# Changing a minibinder against the DUF2487 domain-containing protein from Peribacillus

Target, the DUF2487 domain-containing protein: MKLVPKDMEMFEQAREHIDTIIVPLIGVDFGSDTKSYARMNEFLTILSSEIERQFKGRIILIPPFTYIASSEEEAKKQAALDWKSNFLNEGFKHVFFITCDSNWKAVENDFEQTLIWVPAIPLEGLDDTYKRQMMDEQVRQISTIFSQRWQREK

Starting binder, a 63-residue minibinder: SEEEREERLEKEFKRYYELTKKAAKEAGNKEILEAVEEYSGKSPEFYEQLISVLKELFKILSQ

Backbone model:
């Protein structure tokens, strides 16, 4: 499900089945890493959309947590953890953060295994057939991670 | 052991990093080459997922 009126109307009737929030972490940089963050952004936007399509019956994909890449690390960490706490207080059983930015790995212990890092794939270097192939493989790997996390929480 | 796992991942990462980087250069694929070169700056904790991506990129470039 996405954060749109039609899906949220359905959510109220399916609330016991929709137990998982997906939060993309998207960084913005206009310094020395502009293209690198743009690559991360392009890939993660498409990946998160494909993940939502596969798990419509269980997940809500919310708009990205968007941050300035050069901003203070503790402030970014705490802001994302506040989102996590809010969603758990609403009754969601699982909150997953997905990022291509390896700087988030340094704080993953504070997220208690809810942070998933994926490599940014250079989509602009691939034709459409190979874009789909690479994307499908990443969706498959994320699906395995979700299944494992959901099985432990039954 | 964790040391044995890390050594295995480091060897496999180095192998596919060099193979994929060479294949991207030979193909003249600047965008893949730039992304692959950014992968070298990652620590061993990222290698398992990076190896997966490098294998796929190498397969694509070798067609």
């Amino acid at each position: 499900m996405k954060l749109v009126p039609k899906d949220m109307e359905m959510f109220e009737q399916a609330r016991e089945h929709i137990d998982t929030i997906i939060v993309p972490l998207i960084g913005v940089d206009f310094g020395s890493d502009t293209k690198s963050y743009a690559r991360m952004n392009e890939f993660l936007t498409i990946l998160s959309s494909e993940i939502e399509r596969q798990f419509k019956g269980r997940i809500i994909l919310i708009p990205p947590f968007t941050y300035i890449a050069s901003s203070e690390e503790e402030a970014k960490k705490q802001a994302a953890l506040d989102w996590k706490s809010n969603f758990l207080n609403e009754g969601f059983k699982h909150v997953f953060f997905i990022t291509c930015d390896s700087n988030w790995k340094a704080v993953e212990n504070d997220f208690e295994q809810t942070l998933i890092w994926v490599p940014a794939i250079p989509l602009e270097g691939l034709d459409d057939t190979y874009k789909r192939q690479m994307m499908d493989e990443q969706v498959r790997q994320i699906s395995t991670i979700f299944s494992q996390r959901w099985q432990r929480e039954k | 052991s964790e040391e044995e796992r890390e050594e295995r991942l480091e060897k496999e990462f180095k192998r596919y990093y060099e193979l994929t980087k060479k294949a991207a250069k030979e193909a003249g694929n600047k965008e893949i080459l730039e992304a692959v070169e950014e992968y070298s700056g990652k620590s061993p904790e990222f290698y398992e997922q990076l190896i997966s991506v490098l294998k796929e990129l190498f397969k694509i470039l070798s067609q």

Every structure and every binding outcome described here was computed, and none was measured at the bench.

## Q49->Y

Changing Q49->Y on the binder gives a candidate whose predicted affinity is greatly decreased relative to the template. Q49 sits in helix 3, where its side chain hydrogen-bonds to the backbone of the target's W117 and packs against W117 and P119. Y49 gives up the W117 contacts and reaches instead to the target's V118, P119, Q138, Q141 and I142, with a hydrogen bond to Q138. In helix 2, the binder's I32 loses G125 and A35 loses R39. Tyrosine is much bulkier than glutamine, so its new contacts probably come at the neighbors' expense. The template stays as it was.

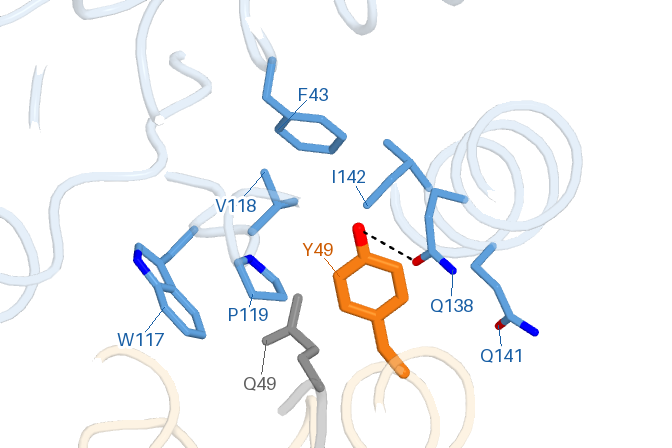
Close-up of Q49->Y, with the old side chain in gray, the new one in orange and target residues including W117, P119 and Q138 in blue. The close-ups each come from a single predicted structure, whose polar contacts are dashed; the text counts only contacts that most of the models share.

## E38->D

With E38->D, the binder ends up binding better, by prediction. Position 38 is in helix 2, facing the target's S36 and R39. Glutamate hydrogen-bonds to S36 and forms a salt bridge with R39, and aspartate does both as well. The acid is kept on a shorter side chain, and the listed contacts don't explain why that helps. The template now carries D38.

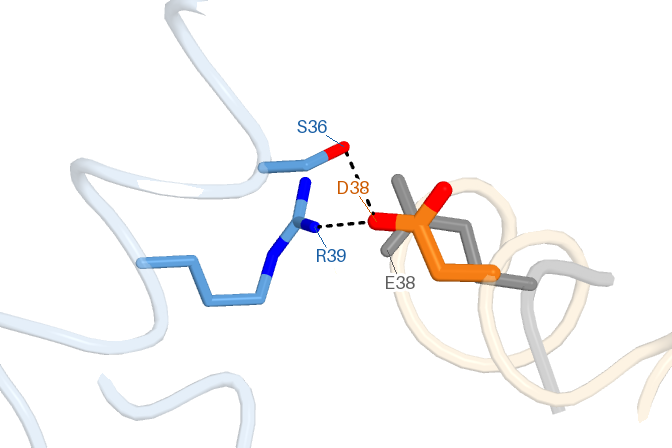
Close-up of E38->D beside the target's S36 and R39.

## S52->K

The change under test is S52->K, and the resulting candidate is predicted to be about as tight a binder of the target as the template. S52, in helix 3, hydrogen-bonds to the target's Q141. K52 loses that bond and only grazes the same residue. The hydrogen bond was probably contributing little. The template keeps S52.

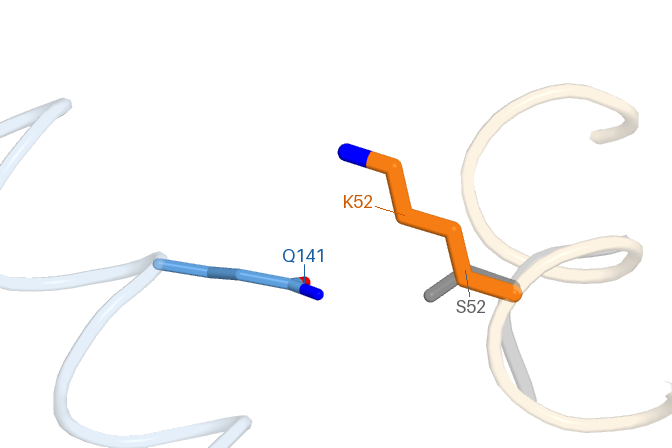
Close-up of S52->K beside the target's Q141.

## E6->D, Y17->S, E31->P and K42->L

Together, E6->D, Y17->S, E31->P and K42->L leave predicted affinity for the target higher. Positions 6 and 17 lie in helix 1 and have no steady contact with the target before or after. In helix 2, E31 pairs with the target's K35 but also sits near the like-charged E124; P31 drops the salt bridge and still packs against E124 and G125. In the loop before helix 3, K42 hydrogen-bonds to S102, whereas L42 packs on W117. A greasy side chain against tryptophan is a plausible source of the gain, but the four changes came together and none can be credited alone. All four enter the template.

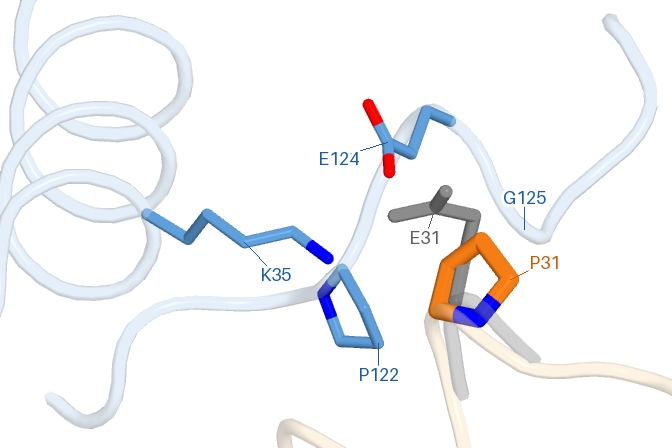
Close-up of E31->P, with the target's K35, P122, E124 and G125.

## R15->K

In the modelled comparison, the candidate with R15->K matches the template. R15 is in helix 1 and has no steady contact with the target, and neither does K15. One positive charge replaces another away from the interface, which fits the lack of effect. The template keeps R15.

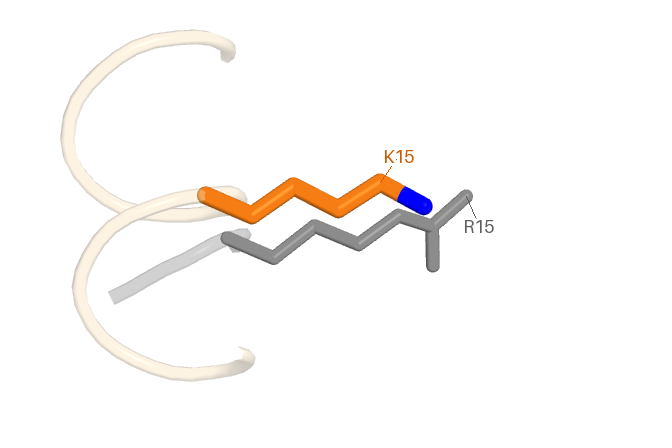
Close-up of R15->K, with no target residue close enough to be drawn.

## P31->E

The outcome of P31->E is no real change in predicted binding to the target. This restores the starting residue in helix 2. E31 regains its salt bridge with the target's K35 and its uneasy closeness to E124, and still packs against E124 and G125, while the binder's I32 loses P122. Attraction to K35 and repulsion from E124 may roughly cancel. The result also suggests that proline here was not the main source of the earlier four-change gain. The template keeps P31.

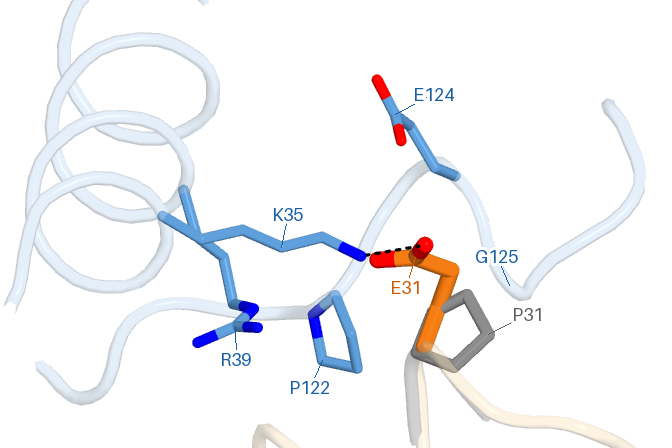
Close-up of P31->E, with the target's K35, R39, P122, E124 and G125.

## K30->F, P31->K, F46->M and E56->N

The candidate with K30->F, P31->K, F46->M and E56->N has lower predicted affinity than the template. In helix 2, K30 lies near the target's like-charged K35, and F30 finds no steady contact. K31 gains a salt bridge with E124 but loses G125. In helix 3, M46 keeps the phenylalanine's packing on S102, K105 and W117, while N56 trades a hydrogen bond to Q133 for one to E137 and still packs on M134. Elsewhere, the binder's D38 loses both S36 and R39, which its neighbor E37 picks up, and I32 loses P122. That reshuffling of helix 2 may be part of the cost, but the changes can't be separated. The template is unchanged.

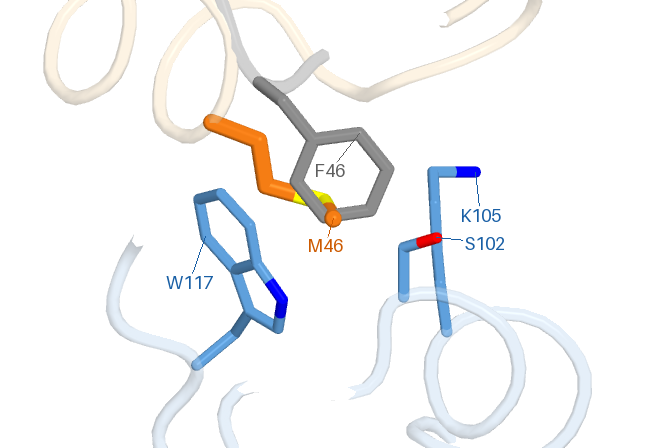
Close-up of F46->M, with the target's S102, K105 and W117.

## E45->Y, E56->S, L57->Y and I60->L

With E45->Y, E56->S, L57->Y and I60->L, all in helix 3, the binder is predicted to bind worse. Y45 packs on the target's K105 just as E45 does. S56 loses the hydrogen bond to Q133 but still touches M134. Y57 keeps P122 and M134 and adds L126, while L60 holds L126 and Y130 but lets go of M134. In helix 2, the binder's I32 loses P122 and A35 loses R39. The larger, more polar tyrosine at 57 may disturb this greasy patch, though no single change can be blamed. The template stays put.

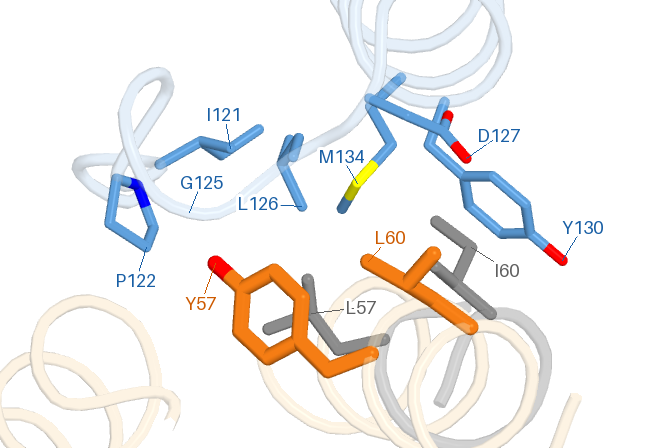
Close-up of L57->Y and I60->L, with target residues including P122, L126, Y130 and M134.

## I32->F, E34->N, V53->I and I60->V

The set I32->F, E34->N, V53->I and I60->V yields a candidate predicted to be a looser binder of the target than the template. In helix 2, F32 keeps P122 and G125 and adds L126, whereas N34 only brushes K35 and R39, the two residues that E34 holds by salt bridges. In helix 3, I53 keeps P119 and I121 and adds M134, and V60 keeps L126 and Y130 but loses M134. Swapping an acid for a neutral side chain beside two positive charges is a likely contributor, but not a proven one. The template is retained.

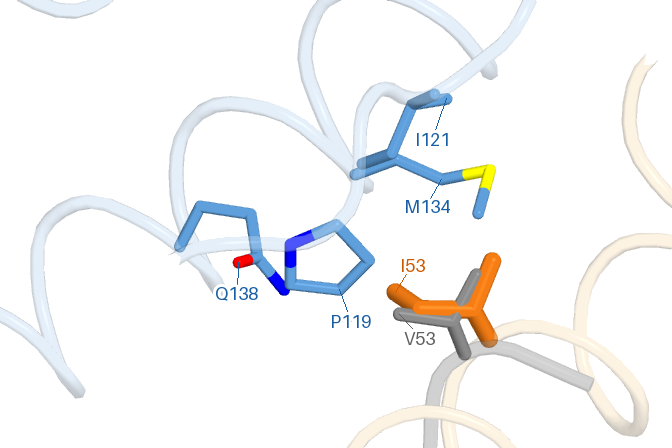
Close-up of V53->I, with the target's P119, I121, M134 and Q138.

## A35->S, D38->S, L50->H and S52->Q

Predicted affinity is far lower than the template's once A35->S, D38->S, L50->H and S52->Q are combined. In helix 2, S35 still packs on the target's P122 but loses R39, and S38 gives up its salt bridge with R39 and merely skims S36. In helix 3, H50 packs on W117 and P119, where L50 touches W117 alone, and Q52 keeps the hydrogen bond to Q141. The binder's Q49 and E56 also lose their hydrogen bonds, and I32 loses P122. Losing the negative charge at 38 probably hurts, but its share is unknown. The template carries on as before.

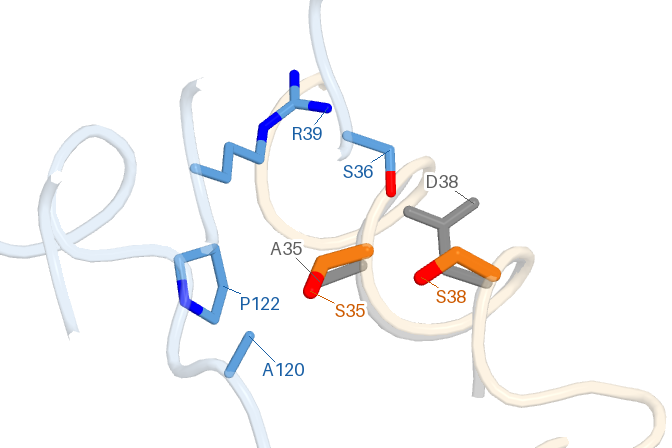
Close-up of A35->S and D38->S, with the target's S36, R39, A120 and P122.

## A35->S

The outcome of A35->S alone is a large loss of predicted binding to the target. A35 lies in helix 2, packed against the target's R39 and P122. With serine, the model settles on no reliable placement for the binder, so the new contacts can't be read. Serine is nearly as small as alanine but polar, which may suit this packed spot poorly. This one change could account for much of the previous candidate's loss. The template keeps A35.

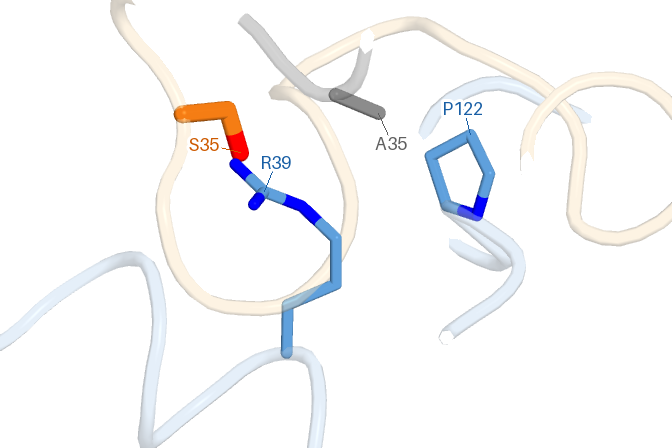
Close-up of A35->S laid onto the earlier design's pose, with the target's R39 and P122.

## E56->Q

For E56->Q, predicted affinity is matched to the template. In helix 3, E56 hydrogen-bonds to the target's Q133 and packs on M134; Q56 keeps only the packing. Neither the charge nor that hydrogen bond seems to matter much here. The template keeps E56.

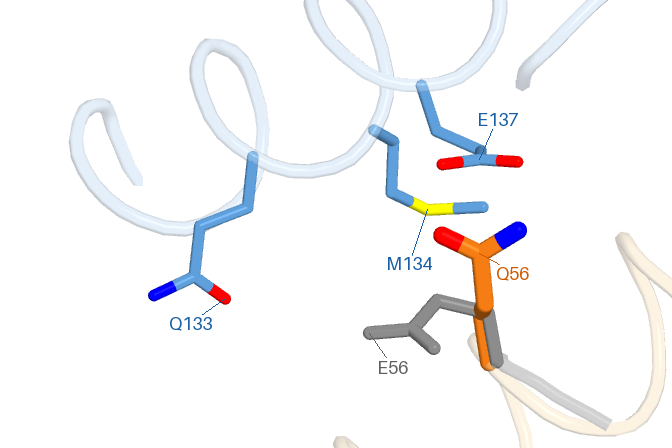
Close-up of E56->Q, with the target's Q133, M134 and E137.

## Q49->A, L50->H, I60->L and Q63->H

Carrying Q49->A, L50->H, I60->L and Q63->H, the binder ends up binding far worse, by prediction. In the template, Q49 hydrogen-bonds to the backbone of the target's W117 and packs on W117 alongside L50. I60 packs on L126, Y130 and M134, and Q63, in the tail, hydrogen-bonds to Y130. The candidate has no dependable modelled position, so its contacts are unknown. Alanine at 49 can't make glutamine's side-chain hydrogen bond, a plausible part of the loss. The template stands.

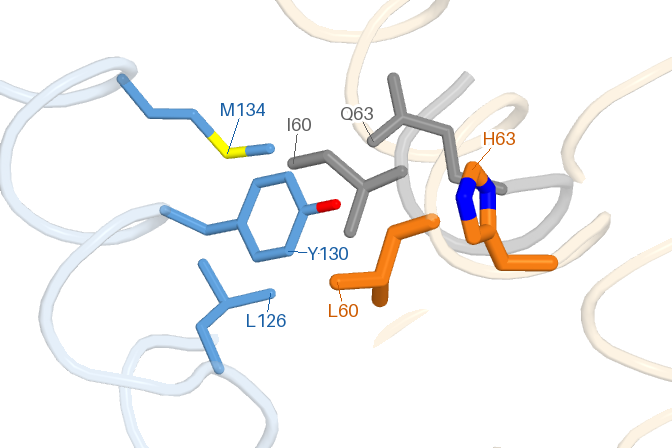
Close-up of I60->L and Q63->H, with the target's L126, Y130 and M134.

## L42->V, F46->P, L50->I and V53->A

Here L42->V, F46->P, L50->I and V53->A are evaluated together, and the candidate is predicted to be a far looser binder of the target than the template. L42, F46 and L50 all pack on the target's W117; F46 also touches S102 and K105, and V53 rests on P119 and I121. Again the model finds no trustworthy placement. Proline tends to disrupt helices, so P46 within helix 3 is a reasonable suspect, though the other three changes remain possible causes. The template is kept.

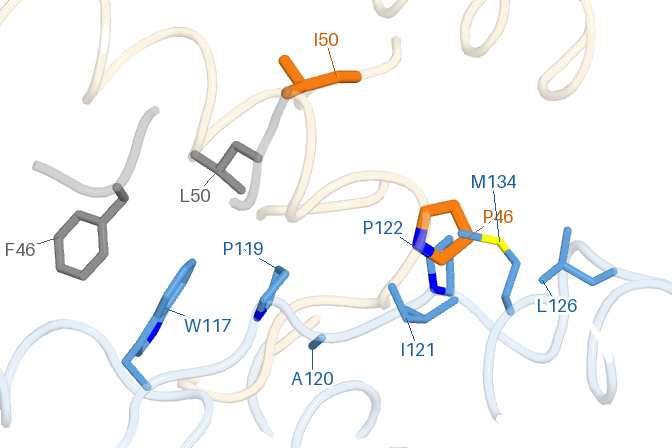
Close-up of F46->P and L50->I laid onto the earlier design's pose, with target residues including W117, P119 and I121.

## L57->F

It would seem that L57->F leaves predicted affinity for the target much lower. L57, in helix 3, packs on the target's P122 and M134. No firm pose emerges with phenylalanine, so its contacts can't be described. The larger aromatic ring may not fit where leucine does. The template keeps L57.

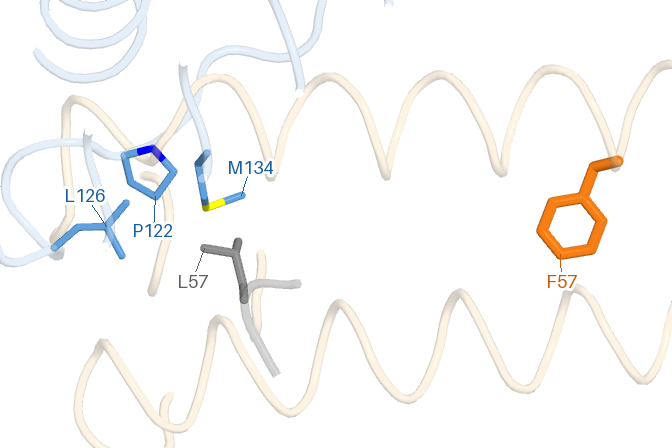
Close-up of L57->F laid onto the earlier design's pose, with the target's P122, L126 and M134.

## Y39->L

By prediction, the candidate with Y39->L underperforms the template. Y39, in helix 2, packs on the target's P119 and hydrogen-bonds to the backbone of A120. L39 barely reaches either residue. Leucine has no group to make that hydrogen bond, which probably explains part of the loss. The template keeps Y39.

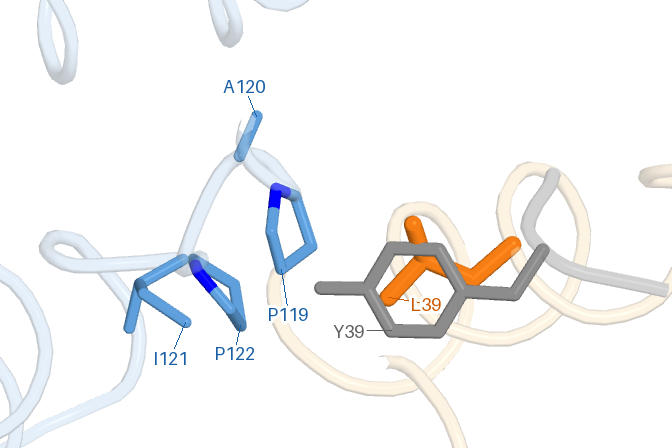
Close-up of Y39->L, with the target's P119, A120, I121 and P122.

## The best design

The best predicted binder is the template as it now stands, differing from the starting design by E6->D, Y17->S, E31->P, E38->D and K42->L.

Final binder: SEEERDERLEKEFKRYSELTKKAAKEAGNKPILEAVEDYSGLSPEFYEQLISVLKELFKILSQ

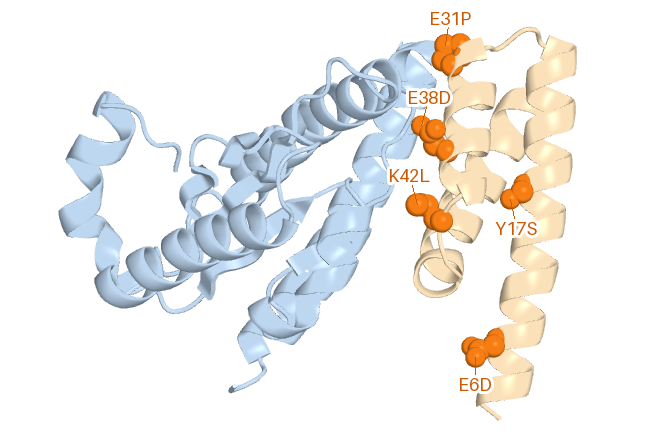
The whole final complex, with the target in pale blue, the binder in pale orange and the side chains that differ from the start as orange spheres.

## What this target wants from a binder

The predictions favor a binder whose helix 3 lies along the target's W117 to P122 stretch and its L126, Y130 and M134 patch, while helix 2 meets K35, S36 and R39.

The clearest guidance comes from changes made alone. Position 35 wants alanine, small and nonpolar; even serine is costly. Position 57 wants leucine rather than phenylalanine. Position 49 favors glutamine, which can bond to W117's backbone, over bulky tyrosine. Position 39 favors tyrosine, which combines packing on P119 with a hydrogen bond to A120's backbone. Position 38 wants an acid facing S36 and R39, with aspartate preferred to glutamate.

Other preferences are less certain because the changes came in groups. Leucine at 42 arrived with a gain, and an acid at 34 suits K35 and R39. Keeping F46, L50, V53 and I60 is the cautious choice, since every set that altered them lost predicted affinity, though none was tested alone. Proline at 46 looks especially risky.

Some positions are forgiving: 15 accepts lysine, 31 accepts proline or glutamate, 52 accepts lysine and 56 accepts glutamine. Above all, avoid judging a change by contacts gained: Y49 found several new partners and still came out far worse.